# Antibody Fv variants against a DRBM domain-containing protein

The target is a DRBM domain-containing protein from Agaricomycetes.

Target sequence: MSSVDQWRMELNNYLQRSQQTGILSWEVTSSGPPHARIWTAVAYIRGVEYGHASASTSAGAKEEAARQTLSALRAERAGY

Starting Fv, numbered sequentially along its heavy (H:) and light (L:) chains: VH: QITLKESGPTLVKPTQTLTLTCTFSGFPFSTPGIQMSWIRQPPGKALEWLASINVRDKKRYNPSLKSRLTVTKDTSKNQVVLTMTNMDPVDTATYYCARQYSFMIEYWGQGTLVTVSS VL: DIQMTQSPSSLSTSVGDRVTITCRASQDILKNVAWYQQKPGKAPKLLIYDNDRLYSGVASRFSGSGSGTDFTFTISSLQPEDVATYFCQQDENWPYTFGQGTKLEIK

Modelled complex:
Amino acid sequence: MSSVDQWRMELNNYLQRSQQTGILSWEVTSSGPPHARIWTAVAYIRGVEYGHASASTSAGAKEEAARQTLSALRAERAGY
Amino acid sequence: QITLKESGPTLVKPTQTLTLTCTFSGFPFSTPGIQMSWIRQPPGKALEWLASINVRDKKRYNPSLKSRLTVTKDTSKNQVVLTMTNMDPVDTATYYCARQYSFMIEYWGQGTLVTVSS
Amino acid sequence: DIQMTQSPSSLSTSVGDRVTITCRASQDILKNVAWYQQKPGKAPKLLIYDNDRLYSGVASRFSGSGSGTDFTFTISSLQPEDVATYFCQQDENWPYTFGQGTKLEIK
């Protein structure tokens, strides 16, 4: 249960440390027949895409997109 | 090697529609966080964002110009196209195509000066 | 739109001098500022992102600092090749906006 939203929690914690929790927003859509629905989640930081994933649940899509987002934010802080 | 090049007319008359094409190479447009952007600079003035587009066709427009702007892409040709309607002499500027990653405008084309006069 | 006000508008100084350029944002932008260099007839070049992060390949004499509404760009020891116009840019809110620029010359 806690592992289901691990990355969203870590992402929120990361943003809270910099007082930036309001900059994260989501776009969540679904497609396909009801018994085989695919959910797609896109995570935005101040309107810029940082994560994009699809899964069989909206929660799963958001988790993977959150992982990608946090990974990208950490890479930016390490420098390019 | 990453390259960006703007092409299109350098002189347009007032009320005409400007169409500029950016042809780019040297990177996969599909990389998350990449956007192709259009930015202009009137002579002696500040840069001004116009529009951006990513590989999933997510578009953003400067709100003050939104009714006049359209940005589109052709990924098979590595092109992004800006259309700006109802041109006016105040729109005289150098128009840049740029590759943005995250919030960084890392690569810029050489720019093309577009003069709007009768 | 967030207005970025740069000062000074122009600056003339000597090789080896420390150069300081400031930007003020019309509202709190946290640390969401970048600095660009532009030479005549050329496109801008990114120097500093995220307020104080040096972009890859940029000389270490360039730096940025500040937070909130007041930001400073510094060249620790001016070199002849640094003659250019310098711009700040906020990326807190769309549309992202630029300062008018500071033209830097050598005496």

None of these binders has been made or assayed; all structures and binding effects are computed predictions.

## Variant 1

The mutation is R to N at position H:56, in CDR-H2. The arginine forms a salt bridge with target E49 and rests against H52 (target residues carry no prefix). Predicted affinity falls, so the starting Fv remains the working design. No reliable pose emerges to show why, though asparagine may suit this spot poorly.

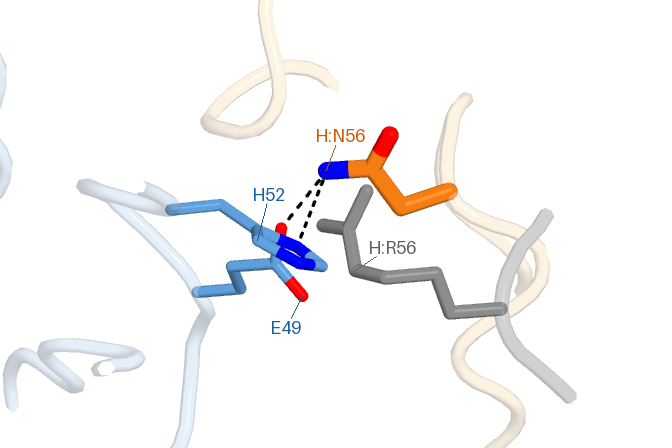
R to N at position H:56 near E49 and H52, with the old side chain gray, the new one orange and target residues blue. The close-ups each come from a single predicted structure, whose polar contacts are dashed; the text goes by what most predictions agree on, which may be fewer bonds.

## Variant 2

R to S at position H:60 shortens a CDR-H2 side chain that only grazes R46, G47 and V48. This is predicted to diminish binding and is dropped. The serine's placement is uncertain, and such faint original contacts do not explain the loss.

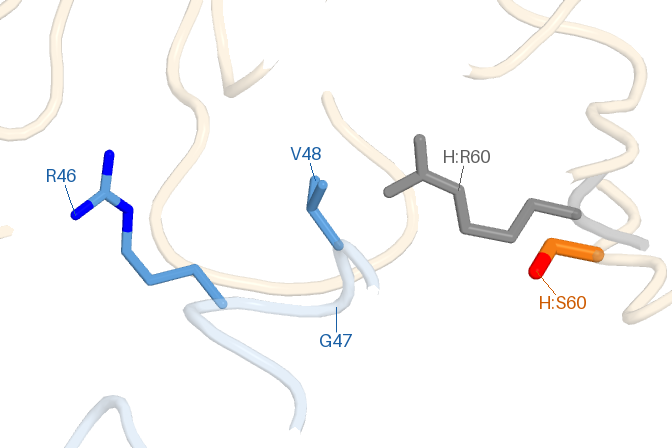
R to S at position H:60, beside target R46, G47 and V48.

## Variant 3

R to I at position H:56 puts a branched hydrophobic residue in place of the arginine contacting E49 and H52. Predicted affinity falls, and arginine stays. The modelled complex is unreliable, but isoleucine plausibly makes a poor neighbor for these polar residues.

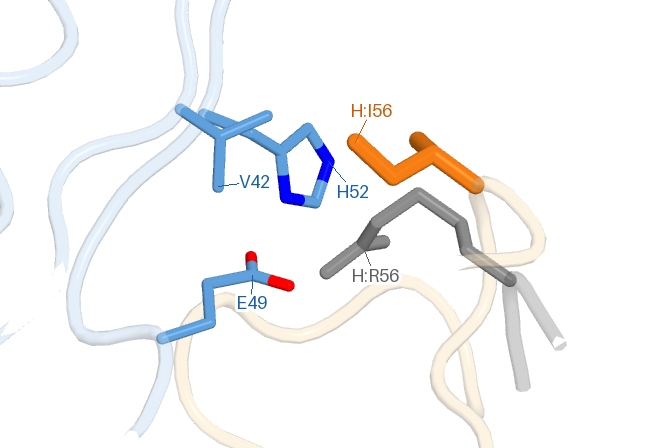
R to I at position H:56, with target V42, E49 and H52.

## Variant 4

Framework residue L:Y49 lies against Y80 and hydrogen-bonds to its backbone. Changing Y to T at position L:49 is predicted to diminish binding, leaving the working design as it is. The new contacts are uncertain; threonine is probably too short to replace the ring against Y80.

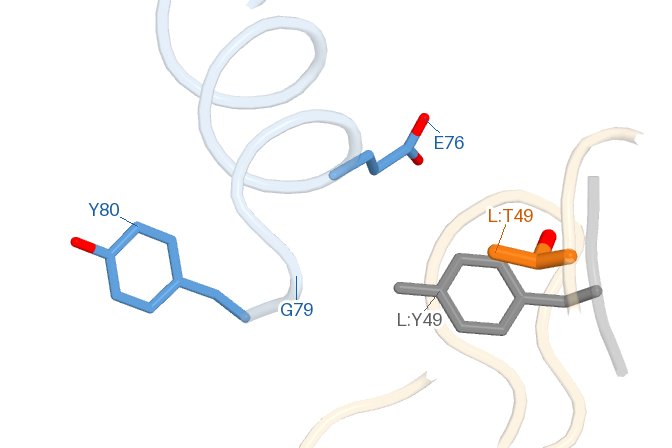
Y to T at position L:49, with target E76, G79 and Y80.

## Variant 5

M to N at position H:104 alters a CDR-H3 residue that also leans on Y80. Predicted affinity falls, so methionine is retained. There is no trustworthy pose, but a shorter, polar amide may pack less well in this setting.

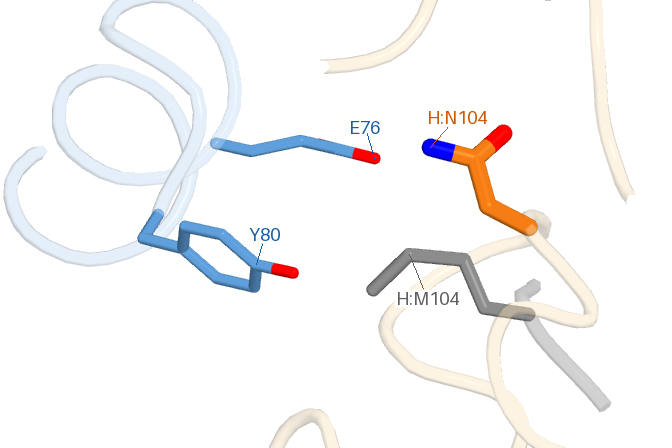
M to N at position H:104, near target E76 and Y80.

## Variant 6

Y to F at position L:49 removes the hydroxyl that bonds to the Y80 backbone and keeps the ring that touches Y80. The mutation is predicted to boost binding and enters the working design.

L:F49 still lies against Y80, while contacts shift elsewhere. H:P32 meets A72 and H:Q35 meets V48, whereas H:Y101 and H:M104 leave Y80 and H:S102 loses its hydrogen bond to Y50. Taken with the threonine result, this suggests that the ring matters and the hydroxyl is dispensable.

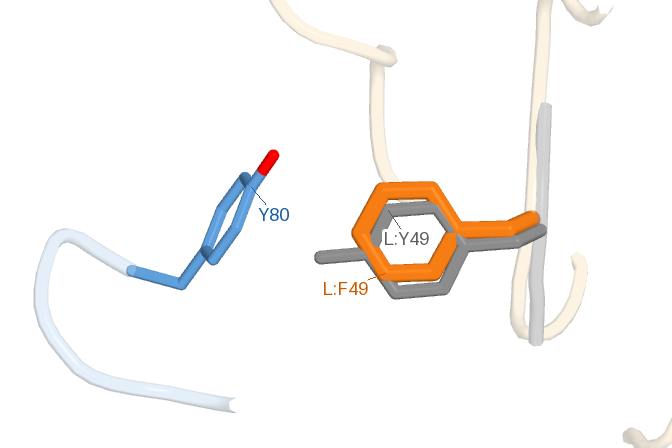
Y to F at position L:49 beside target Y80, with the old binder superimposed on the new pose.

## Variant 7

In CDR-H3, F to V at position H:103 shrinks a side chain nestled against I45, R46 and V48. Predicted affinity falls sharply, and phenylalanine stays. Valine cannot be placed with confidence, but it likely lacks the reach to cover this largely hydrophobic patch.

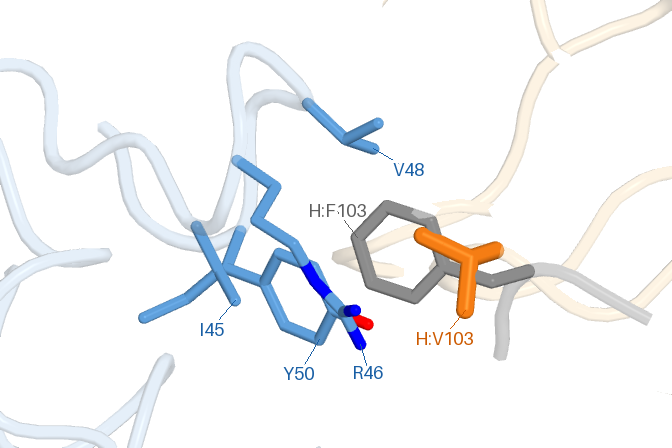
F to V at position H:103, among target I45, R46, V48 and Y50.

## Variant 8

In the working design, H:S102 of CDR-H3 hydrogen-bonds to E76 and R77 and sits against E76. S to D at position H:102 is predicted to diminish binding greatly and is discarded. No dependable structure results, although repulsion between aspartate and E76 is a reasonable explanation.

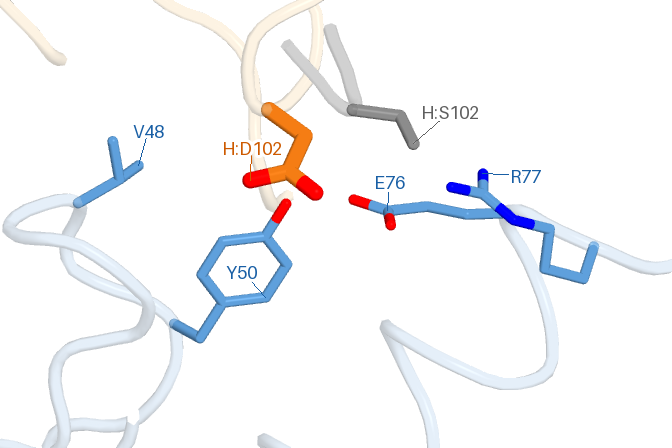
S to D at position H:102, overlaid on the earlier design's pose, with target V48, Y50, E76 and R77.

## Variant 9

Y to R at position L:55 replaces a CDR-L2 tyrosine that just brushes Y80. Predicted affinity falls steeply, so tyrosine is kept. The variant's pose is uncertain, and that slight contact cannot account for the effect. The ring may instead support the surrounding antibody structure.

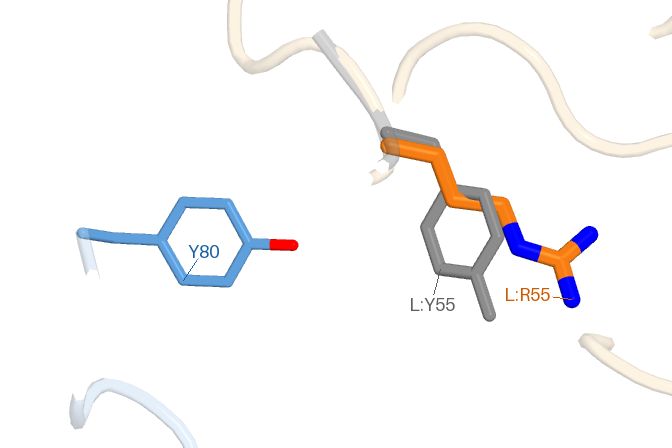
Y to R at position L:55 near target Y80, overlaid on the earlier design's pose.

## Variant 10

W to Y at position L:94 exchanges a CDR-L3 tryptophan that has no consistent contact with the target. Predicted affinity rises markedly, and this variant becomes the working design.

L:Y94 settles against G47, and H:R60 now also presses on G47 and hydrogen-bonds to its backbone. Glycine has no side chain and so allows a close approach. The smaller ring probably fits this target loop better and lets the arginine engage too.

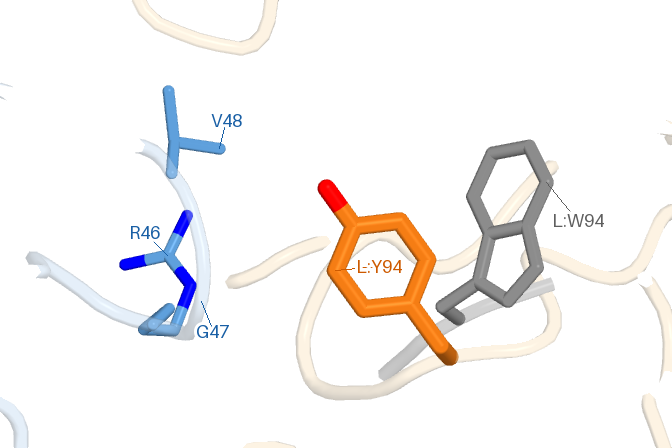
W to Y at position L:94, beside target R46, G47 and V48.

## Variant 11

S to Y at position H:102 puts a large aromatic residue where serine bonds to E76 and R77. The mutation is predicted to boost binding and is carried forward.

H:Y102 lies against Y50 and A72, taking over both contacts from H:P32. H:K58 gains a salt bridge with E27 and L:R53 a hydrogen bond to the E76 backbone, while a backbone hydrogen bond between H:G33 and E49 disappears. The ring's packing seems to outweigh the lost bonds, without bringing aspartate's negative charge near E76.

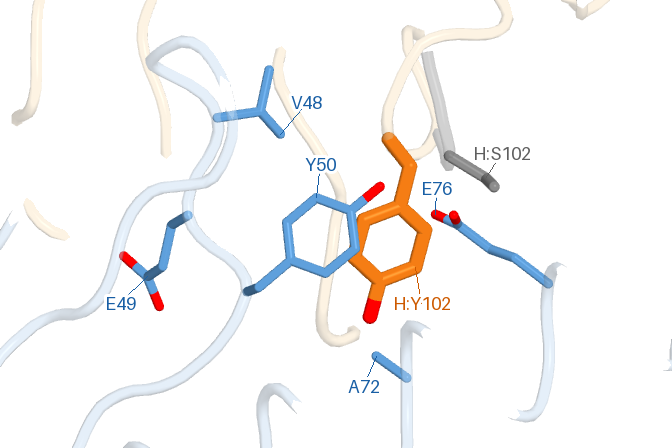
S to Y at position H:102 near target Y50, A72 and E76, with the old binder superimposed on the new pose.

## Variant 12

Y to W at position L:94 returns tryptophan to the place where tyrosine touches G47. Predicted affinity falls, and the working design keeps tyrosine. Tryptophan again finds no lasting contact, and the hydrogen bonds from H:R60 to the G47 backbone and from L:N32 to R46 are lost. This supports the idea that the bulkier ring fits the loop poorly.

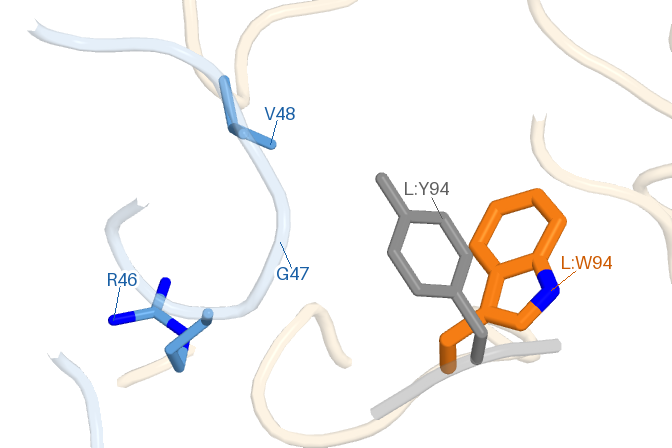
Y to W at position L:94, with target R46, G47 and V48.

## Variant 13

E to R at position L:92 reverses the charge of a CDR-L3 residue that forms a salt bridge with R46. Predicted affinity is about unchanged, and glutamate stays.

The new arginine rests against R46 despite their like charges, and L:N32 loses its hydrogen bond to R46. The added packing may offset these costs, or neighboring L:D91 may be enough to balance the charge of R46.

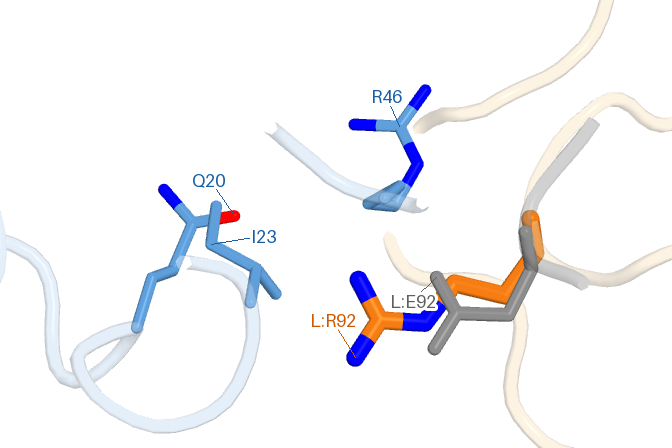
E to R at position L:92, with target Q20, I23 and R46.

## Variant 14

H:R56 now lies against E49 and H52, with a salt bridge to the former and a hydrogen bond to the latter. With R to S at position H:56, predicted affinity holds roughly steady, and the working design retains arginine.

Serine keeps only a hydrogen bond to H52, so the salt bridge appears dispensable here. Asparagine and isoleucine were tried in the starting Fv, so their different outcomes could reflect either the side chain or the background.

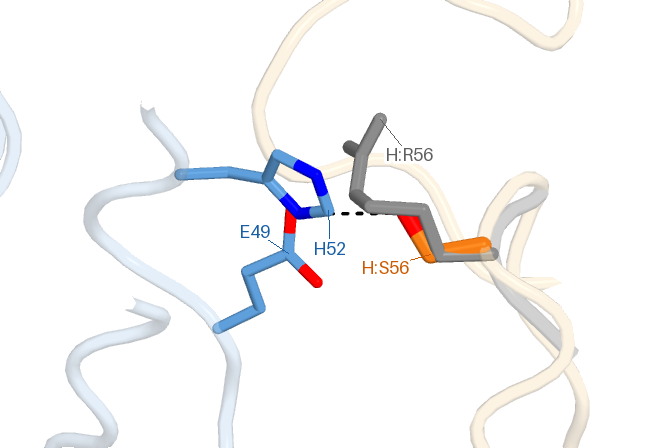
R to S at position H:56, beside target E49 and H52.

## Variant 15

F to N at position H:103 substitutes a small amide for the ring that now contacts R46, V48 and Y50. This is predicted to diminish binding severely and is not adopted.

Asparagine only skims R46, Y50 and E76. Elsewhere, L:L30 meets Q20, and L:D50 comes close to the similarly charged E76. As with valine, the loss of a broad hydrophobic surface is the likely cause.

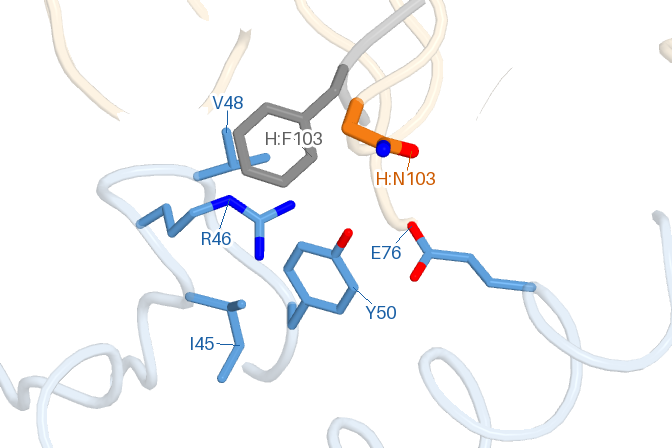
F to N at position H:103, among target I45, R46, V48, Y50 and E76.

## The final design and what the predictions favor

The best design overall is variant 11, which carries Y to F at position L:49, W to Y at position L:94 and S to Y at position H:102. Its predicted affinity is far above that of the starting Fv, and its interface is modelled with confidence.

Final sequence: VH: QITLKESGPTLVKPTQTLTLTCTFSGFPFSTPGIQMSWIRQPPGKALEWLASINVRDKKRYNPSLKSRLTVTKDTSKNQVVLTMTNMDPVDTATYYCARQYYFMIEYWGQGTLVTVSS VL: DIQMTQSPSSLSTSVGDRVTITCRASQDILKNVAWYQQKPGKAPKLLIFDNDRLYSGVASRFSGSGSGTDFTFTISSLQPEDVATYFCQQDENYPYTFGQGTKLEIK

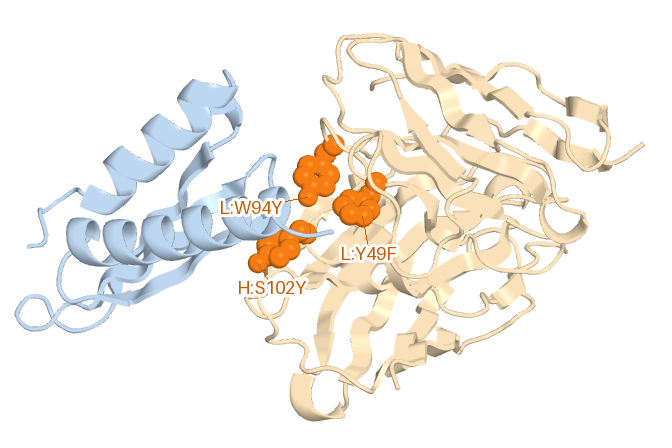
The whole final complex, with the target pale blue, the binder pale orange and side chains that differ from the start as orange spheres.

The predictions favor well-fitted aromatic rings around the target's R46–G47 loop and adjoining strand: phenylalanine at H:103 against R46, V48 and Y50, tyrosine at H:102 against Y50 and A72, and tyrosine at L:94 against G47. They also favor phenylalanine at L:49, tyrosine at L:55 and methionine at H:104, although the final contacts do not explain these preferences.

Polar side chains surround this core. H:R60 bonds to the G47 backbone, L:N32, L:D91 and L:E92 engage R46, H:K58 pairs with E27, H:N54 bonds to E49, and L:R53 reaches the E76 backbone. Some salt bridges appear optional, since arginine at L:92 or serine at H:56 leaves the final design's predicted affinity about the same.

The models argue most strongly against small residues at H:103, negative charge at H:102 and arginine at L:55. They also disfavor tryptophan at L:94 and, in the starting background, threonine at L:49, serine at H:60, asparagine at H:104, and asparagine or isoleucine at H:56.